Engineer: The target is an RNase H-like domain-containing protein from Mucorales, derived from a reverse transcriptase/retrotransposon, and this may be just one domain: MEFLGMKVSAKGILPSDSKVKAIKDWPVPTNVQEVHQFIGLASHYRRFIRQFSSVAAPLTELTKSTGSKRRGIVWSQECQKAFDQLKFLLTHAPCLQPPDVTKPYIIETDSSDFGCGAVLLQKDDQGVLHPLAFESKKFSMA

The starting binder is a nanobody, numbered sequentially along its chain: QVQLVESGGGLVQVGGSLRLSCVVSGSITDLYLIGWYRQAPGKRREMVADIFFNDVTRYAGSVKGRFTISRDNAKKTSYLQMNNVKPEDTGVYYCRLDNYDEYWGQGTQVTVSS

Structure prediction before any mutation:
């Protein structure tokens, strides 16, 4: 079953096959608007991506205009790596398991030079932690 | 030329432990998705565990809680720690790398005896 660009199965929740195909075929952005469009699409599925803000940071920096030093888009090696990494993660997205409301929730946090993240977890019946959702926030410049 | 070399296989007693290693050589700078598959006689090859470059892990239900996958990107190496092994864990263990192109190792035999 497909709903809001996601499919639901006995194994969990993941991006729909049609959205995975669109991401895989997405061309390299050539301007700020196209970078925004790619980030917007990828961000719709951010809960499938551990440390989304860190992975996406080179691309989101292209869209910042504070200070107004940018005159168009400079597509660096770091931008290309971020673009390829996001496409890879979204086309191979790990399944998230549905929450078991009868069990306690566990939050683990991390941080990087580009942002901070959290993962919501639960233990299964064997005591093994599994992810329910990833969350991240990009650190602001200055 | 990308090459995957597994090591660490062998004979292990039921309930014991074994650690497999897979070293990736060649022109690969990052391991996007590296993991382990196994094949028992008369059965199809099945996924055991894999790990993404951002340290997200996946496990087959039959090994979850007993096996632990890890990686060392600087050494271009993946490890599979196999604890509390069972007879059904017997098989040839193959390393698989998915870096948009797919690469496989030649496999290492794991035999669990009682």
């Amino acid at each position: 079953m497909e709903f809001l660009g996601m499919k639901v199965s006995a194994k969990g929740i993941l991006p729909s096959d049609s959205k995975v195909k669109a991401i895989k075929d997405w061309p390299v952005p050539t301007n700020v608007q196209e970078v925004h469009q790619f980030i917007g699409l990828a961000s719709h599925y951010r809960r499938f991506i551990r440390q989304f803000s860190s992975v996406a940071a080179p691309l989101t920096e292209l869209t910042k205009s504070t200070g107004s030093k940018r005159r168009g888009i400079v597509w660096s090696q770091e931008c290309q790596k971020a673009f390829d990494q996001l496409k890879f993660l979204l086309t191979h997205a790990p399944c998230l398991q549905p929450p078991d409301v009868t069990k306690p929730y566990i939050i683990e946090t991390d941080s990087s030079d580009f942002g901070c993240g959290a993962v919501l977890l639960q233990k299964d019946d064997q005591g093994v932690l599994h992810p329910l959702a990833f969350e991240s926030k990009k650190f602001s410049m200055a | 030329q990308v090459q995957l070399v597994e090591s660490g296989g062998g004979l292990v007693q039921v309930g014991g432990s074994l650690r497999l290693s897979c070293v990736v050589s060649g022109s690969i700078t990052d391991l996007y998705l590296i993991g382990w598959y196994r094949q028992a006689p008369g059965k199809r090859r099945e996924m055991v565990a894999d790990i993404f470059f951002n340290d997200v892990t996946r496990y087959a239900g039959s090994v979850k809680g007993r096996f632990t996958i890890s990686r060392d990107n600087a050494k271009k190496t993946s490890y599979l720690q196999m604890n509390n092994v069972k007879p059904e864990d017997t098989g040839v263990y193959y390393c698989r790398l998915d870096n948009y192109d797919e690469y496989w190792g030649q496999g290492t035999q794991v035999t669990v005896s009682s």

Where does it sit?

Analyst: On a largely helical surface around target Gln85, Phe88 and Leu89, with nearby loops supplying Arg50 and His92. All structures here are computed, and every binding verdict is a prediction drawn from them, with nothing measured. Each mutant is compared with the baseline, the best design so far.

Engineer: What does p.Tyr32Ala/p.Phe52Ser/p.Asp98Glu do to binding?

Analyst: It greatly impairs predicted binding, leaving no reliable placement. In the baseline, Tyr32 in CDR1, Phe52 in CDR2 and Asp98 in CDR3 all touch target Phe88. Removing two rings plausibly strips that cover, but the three effects cannot be separated.

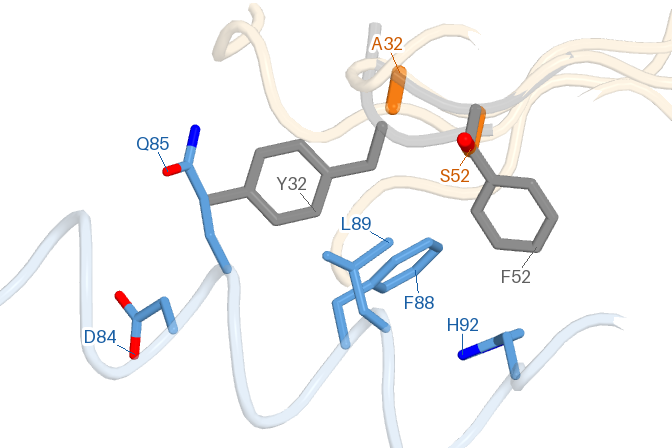
Binder p.Tyr32Ala/p.Phe52Ser overlaid on the baseline near target Gln85, Phe88 and His92, with old side chains gray, new ones orange and target residues blue. These views use one predicted model apiece and draw its polar contacts as dashes; the text counts only contacts that most of the models share.

Engineer: True or false: with p.Leu33Lys/p.Phe52Thr/p.Tyr100Gln, the nanobody binds less well than the baseline.

Analyst: True, far less well in the prediction, with no dependable complex. Binder Leu33 in CDR1, Phe52 and Tyr100 in CDR3 all lie against target Phe88. Together, the polar replacements probably suit its nonpolar ring poorly.

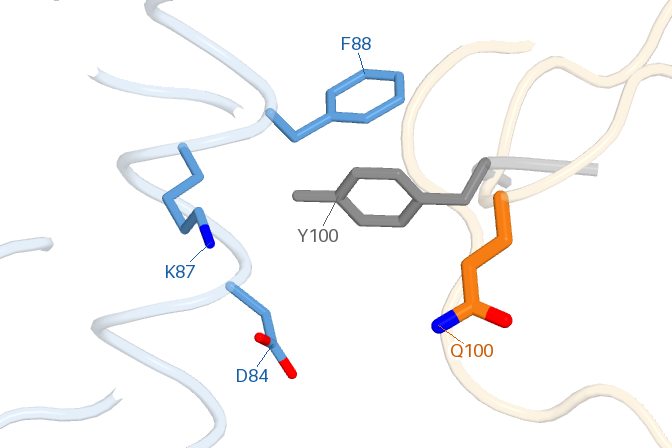
Binder p.Tyr100Gln overlaid on the baseline beside target Asp84, Lys87 and Phe88.

Engineer: Which binds more strongly, p.Phe53Thr or the baseline?

Analyst: The baseline, as modelled. In CDR2, Thr53 keeps the phenylalanine's contacts with target Gln85 and Leu89 and adds a hydrogen bond to Gln85. But binder Asp30 trades its salt bridge with target Lys81 for a hydrogen bond to Gln85, and contacts with target Pro94 and Val128 disappear. The new bonds apparently do not repay the losses.

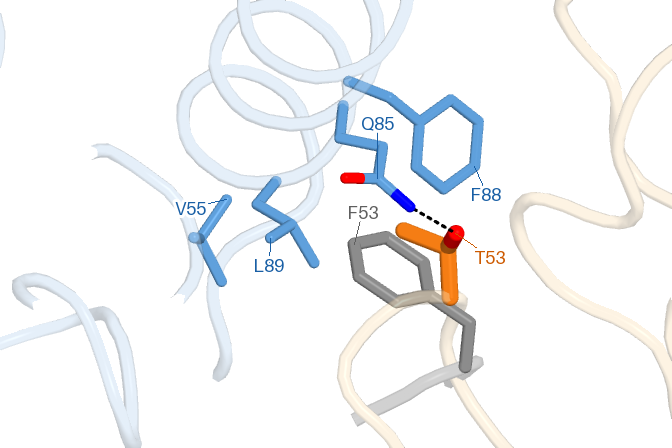
Binder p.Phe53Thr with target Val55, Gln85, Phe88 and Leu89.

Engineer: What would you anticipate from p.Asn54Tyr?

Analyst: A steep decline in predicted binding, with no trustworthy arrangement. Asn54 in CDR2 hydrogen-bonds to the backbone of target Arg50 and touches Leu89. A bulky ring probably cannot reproduce that bond.

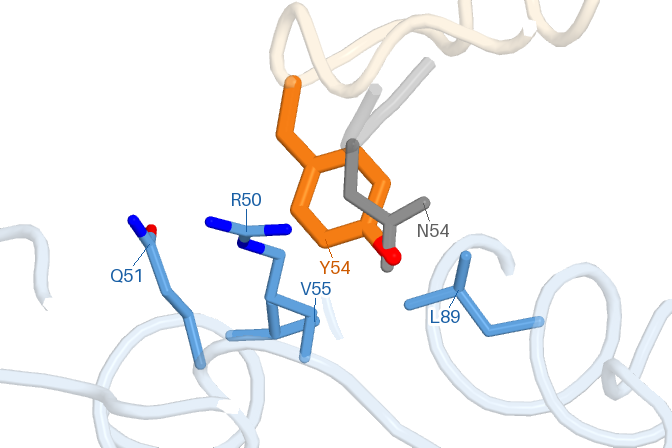
Binder p.Asn54Tyr with target Arg50, Gln51, Val55 and Leu89.

Engineer: Does p.Phe53Tyr make a better or a worse binder?

Analyst: A much worse one, computationally, and its position becomes uncertain. Binder Phe53 rests on target Gln85 and Leu89. Tyrosine adds only a hydroxyl, which may lack room or a partner, though the contacts do not establish why.

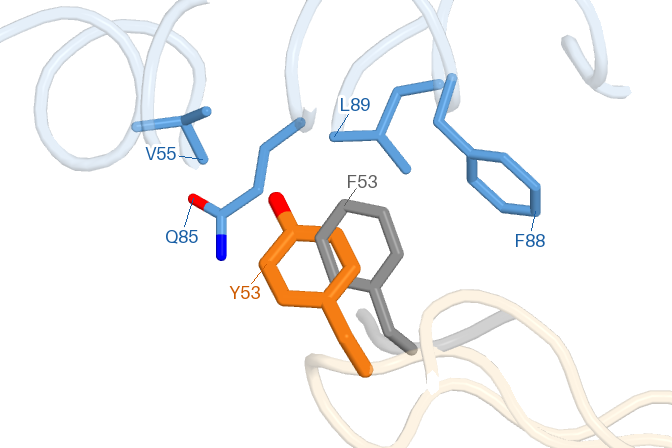
Binder p.Phe53Tyr with target Val55, Gln85, Phe88 and Leu89.

Engineer: Should I expect p.Asp98Phe to boost binding?

Analyst: No, expect a large decline, with no convincing fit. Binder Asp98 touches target Phe88 and hydrogen-bonds to His92. Phenylalanine cannot make that bond and may crowd its neighbours.

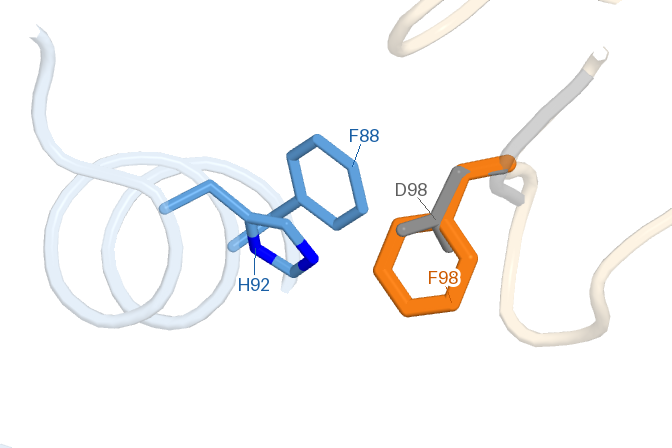
Binder p.Asp98Phe overlaid on the baseline beside target Phe88 and His92.

Engineer: Explain the effect of p.Val56Gln.

Analyst: It enhances predicted binding. In CDR2, Gln56 retains valine's contacts with target Arg50, Pro94 and Phe134, and adds hydrogen bonds to the backbone of target Phe48 and Arg50. The longer, amide-tipped side chain seems to reach groups that valine cannot satisfy. Binder Arg58 also gains a hydrogen bond to the backbone of target His92. This mutant becomes the baseline.

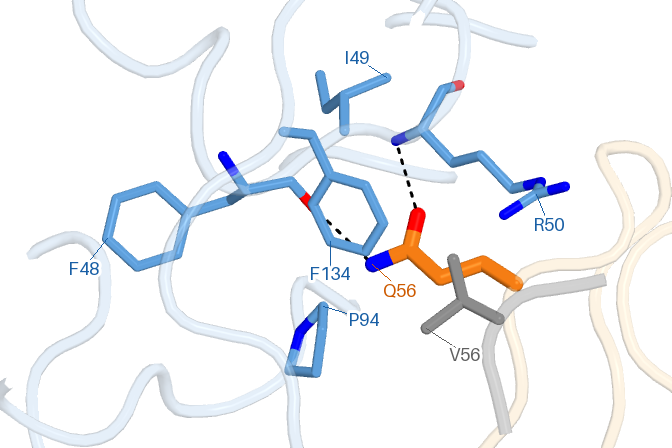
Binder p.Val56Gln with target Phe48, Arg50, Pro94 and Phe134.

Engineer: True or false: p.Phe53Asp weakens binding relative to this baseline.

Analyst: True, and sharply, according to the prediction, which finds no secure placement. Binder Phe53 now touches target Val55 as well as Gln85 and Leu89. Putting a charge against that largely nonpolar patch is probably costly.

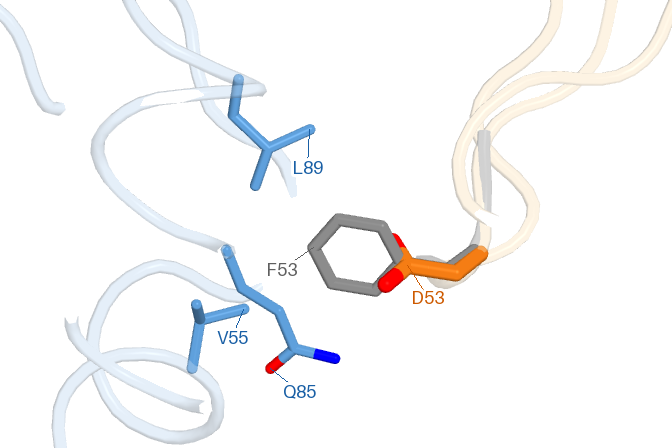
Binder p.Phe53Asp overlaid on the baseline beside target Val55, Gln85 and Leu89.

Engineer: Rank p.Tyr32Asp against the baseline.

Analyst: The baseline is predicted to bind far more strongly, and the mutant has no clear docking position. Binder Tyr32 covers target Gln85 and Phe88. Aspartate gives up that surface and might be repelled by target Asp84.

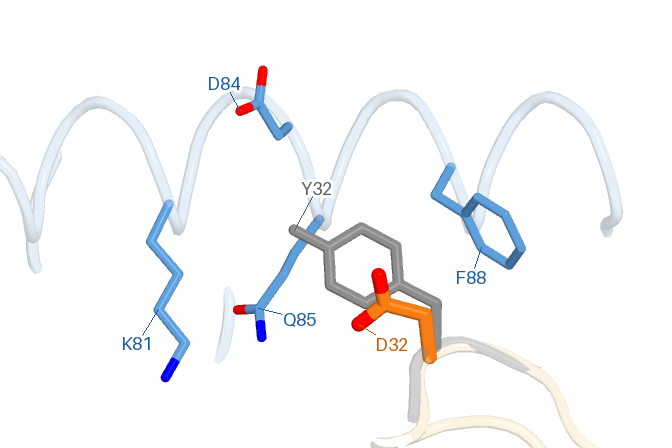
Binder p.Tyr32Asp overlaid on the baseline beside target Lys81, Asp84, Gln85 and Phe88.

Engineer: What outcome would you foresee for p.Phe52Thr/p.Asn54Trp/p.Tyr100Ile?

Analyst: A severe drop in predicted binding, without a credible complex. The binder loses two rings that touch target Phe88, along with side chains that hydrogen-bond to the target backbone at Arg50, Asp84 and Phe88. No single substitution can be blamed.

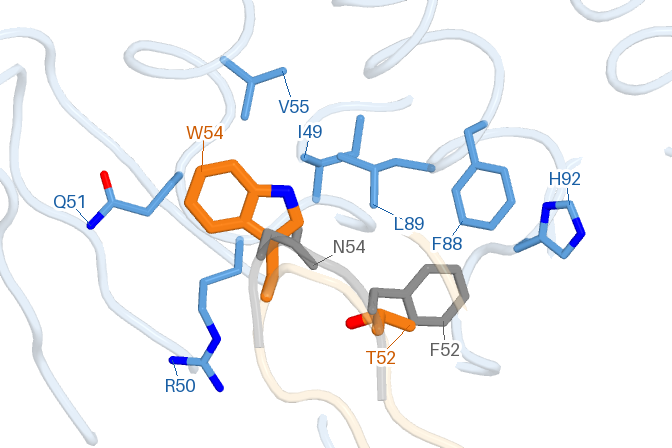
Binder p.Phe52Thr/p.Asn54Trp with target Arg50, Phe88, Leu89 and His92.

Engineer: Is the binder better or worse with p.Phe52Ser alone?

Analyst: Much worse, as computed. Binder Phe52 spans target Phe88, Leu89 and His92, whereas serine only grazes Leu89. Binder Tyr32 also loses target Gln85, and binder Arg58 and Tyr100 lose hydrogen bonds to the backbone of target His92 and Phe88, respectively. The ring seems to steady the surrounding interface.

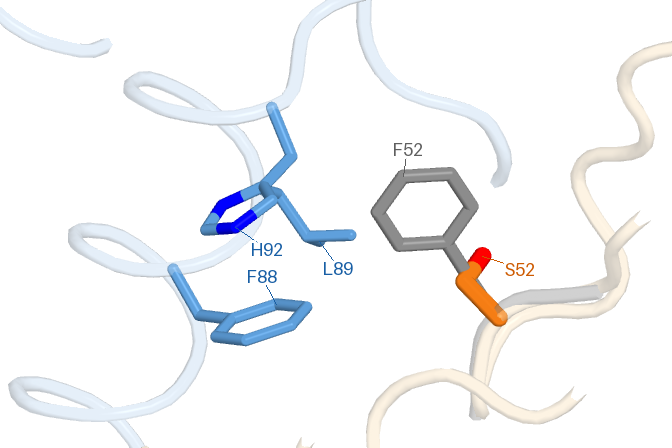
Binder p.Phe52Ser with target Phe88, Leu89 and His92.

Engineer: Is a boost likely from p.Leu33Val/p.Phe52Trp/p.Asp98Phe?

Analyst: No, a large decline is predicted, and the placement is unreliable. All three binder positions border target Phe88. Since p.Asp98Phe was already damaging alone, this says little about the shorter valine or the larger tryptophan.

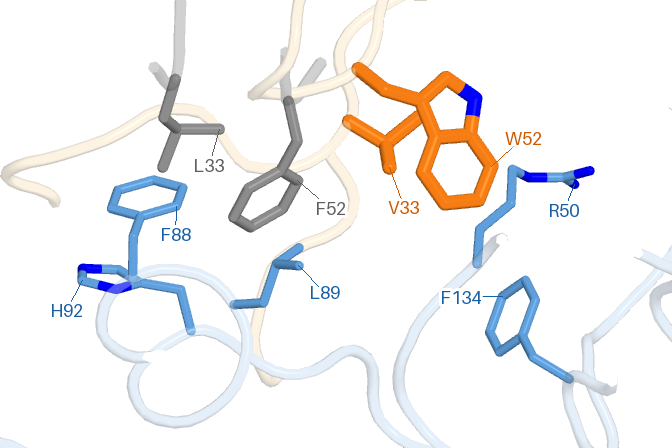
Binder p.Leu33Val/p.Phe52Trp with target Phe88, Leu89, His92 and Phe134.

Engineer: How does p.Asn54Ala affect binding?

Analyst: It badly impairs modelled binding, and no well-defined complex emerges. Alanine is small but cannot replace the side-chain hydrogen bond to the backbone of target Arg50, so bulk is probably not the only issue here.

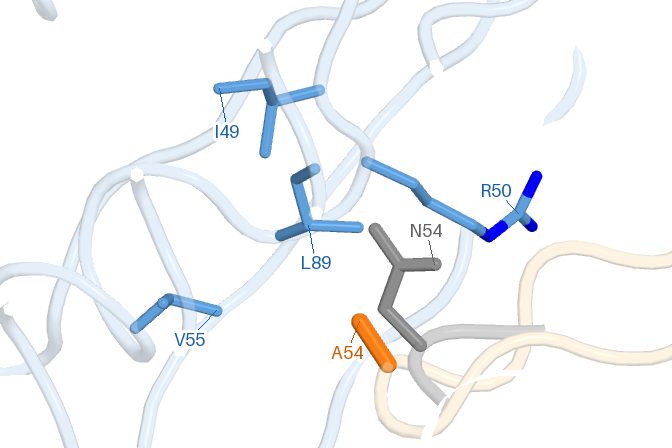
Binder p.Asn54Ala with target Ile49, Arg50, Val55 and Leu89.

Engineer: True or false: p.Asn54Tyr binds less well than the baseline when Gln56 is present.

Analyst: True, predicted binding is again far weaker and the fit uncertain. Although binder Gln56 also bonds to the backbone of target Arg50, it apparently cannot compensate for losing Asn54.

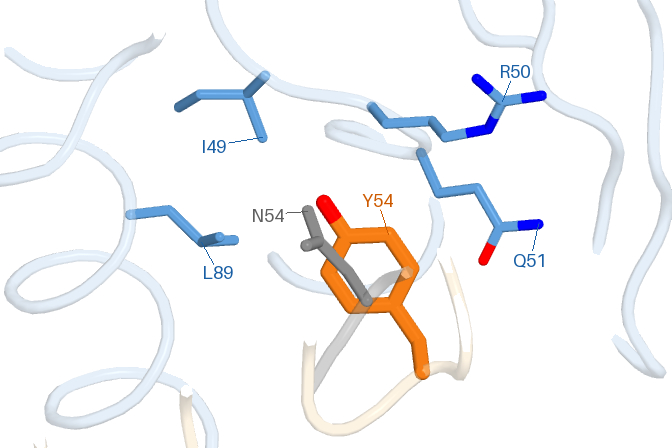
Binder p.Asn54Tyr with target Ile49, Arg50, Gln51 and Leu89.

Engineer: Which is stronger, p.Asn54Ser or the baseline?

Analyst: The baseline, by a wide predicted margin; the mutant cannot be placed with confidence. Serine can hydrogen-bond, but may be too short to reach the backbone of target Arg50 as asparagine does.

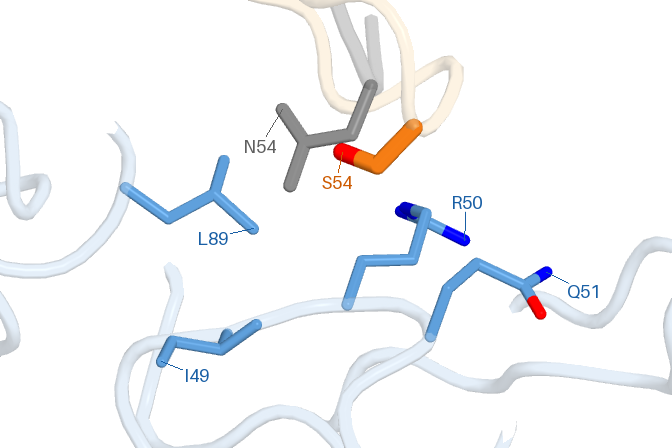
Binder p.Asn54Ser with target Ile49, Arg50, Gln51 and Leu89.

Engineer: What do you anticipate for p.Tyr32Arg/p.Asn54Lys/p.Tyr100Asp?

Analyst: A major decline in computed binding, with no settled orientation. Charges replace two rings against target Phe88 and the amide bonded to the backbone of target Arg50. Any of these could contribute.

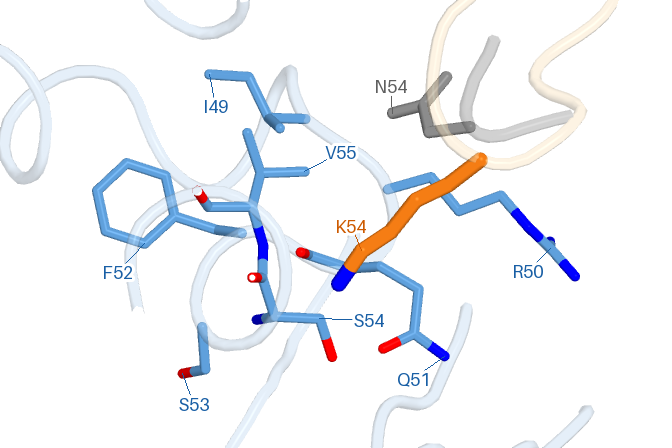
Binder p.Asn54Lys overlaid on the baseline beside target Ile49, Arg50, Gln51 and Val55.

Engineer: Does p.Tyr100Leu give a better or a worse binder?

Analyst: A worse one, by prediction. Binder Tyr100 lies against target Phe88 and hydrogen-bonds to the backbone of Asp84 and Phe88. Leucine loses those bonds and only brushes Phe88, while binder Tyr32 loses target Gln85. Being hydrophobic seems insufficient here.

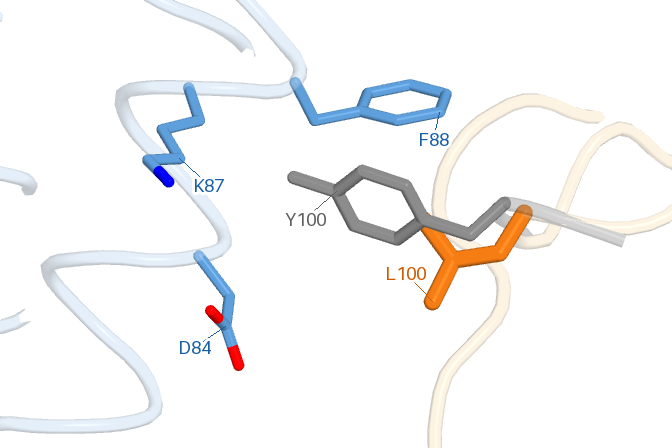
Binder p.Tyr100Leu with target Asp84, Lys87 and Phe88.

Engineer: Should I expect a boost from p.Tyr32Trp/p.Phe52Tyr/p.Tyr100Trp?

Analyst: Yes, a boost is predicted. Binder Trp32 keeps target Gln85 and Phe88 and adds Asp84. Binder Tyr52 keeps the phenylalanine's contacts and adds a hydrogen bond to the backbone of target Ala93. Binder Trp100 forfeits tyrosine's hydrogen bonds but spreads across target Lys24, Lys87, Phe88 and His92.

The nanobody shifts, so its Asn54 leaves target Leu89 and its Arg58 releases target His92 and Pro94. Broader aromatic coverage plausibly outweighs those losses, though the credit belongs to the set. All three substitutions carry forward.

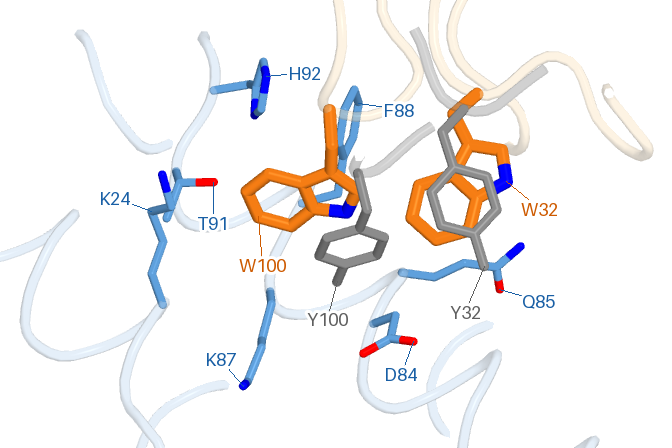
Binder p.Tyr32Trp/p.Tyr100Trp with target Lys24, Asp84, Gln85, Lys87, Phe88 and His92.

Engineer: Which design is best overall?

Analyst: The one carrying p.Tyr32Trp/p.Phe52Tyr/p.Val56Gln/p.Tyr100Trp. It is predicted to bind far better than the start, with moderate confidence in its interface: QVQLVESGGGLVQVGGSLRLSCVVSGSITDLWLIGWYRQAPGKRREMVADIYFNDQTRYAGSVKGRFTISRDNAKKTSYLQMNNVKPEDTGVYYCRLDNWDEYWGQGTQVTVSS

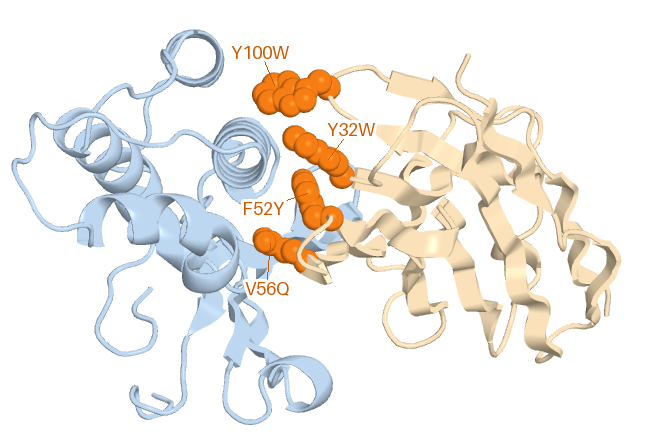
The final complex, with the target pale blue, the binder pale orange and side chains that differ from the start as orange spheres.

Engineer: What does this target want from a binder?

Analyst: The predictions favor large aromatics at binder positions 32, 52 and 100 around target Phe88, with tryptophan, tyrosine and tryptophan the best combination seen. They favor phenylalanine at 53 against target Val55 and Leu89, amides at 54 and 56 bonding to the target backbone around Arg50, and aspartate at 98 for target His92. Binder Leu33 and the salt bridge from binder Asp30 to target Lys81 persist, though neither is tested alone.

They disfavor shrinking those aromatics or replacing them with charges, adding even a hydroxyl at 53, putting a ring at 98, and exchanging Asn54 for either smaller or bulkier residues.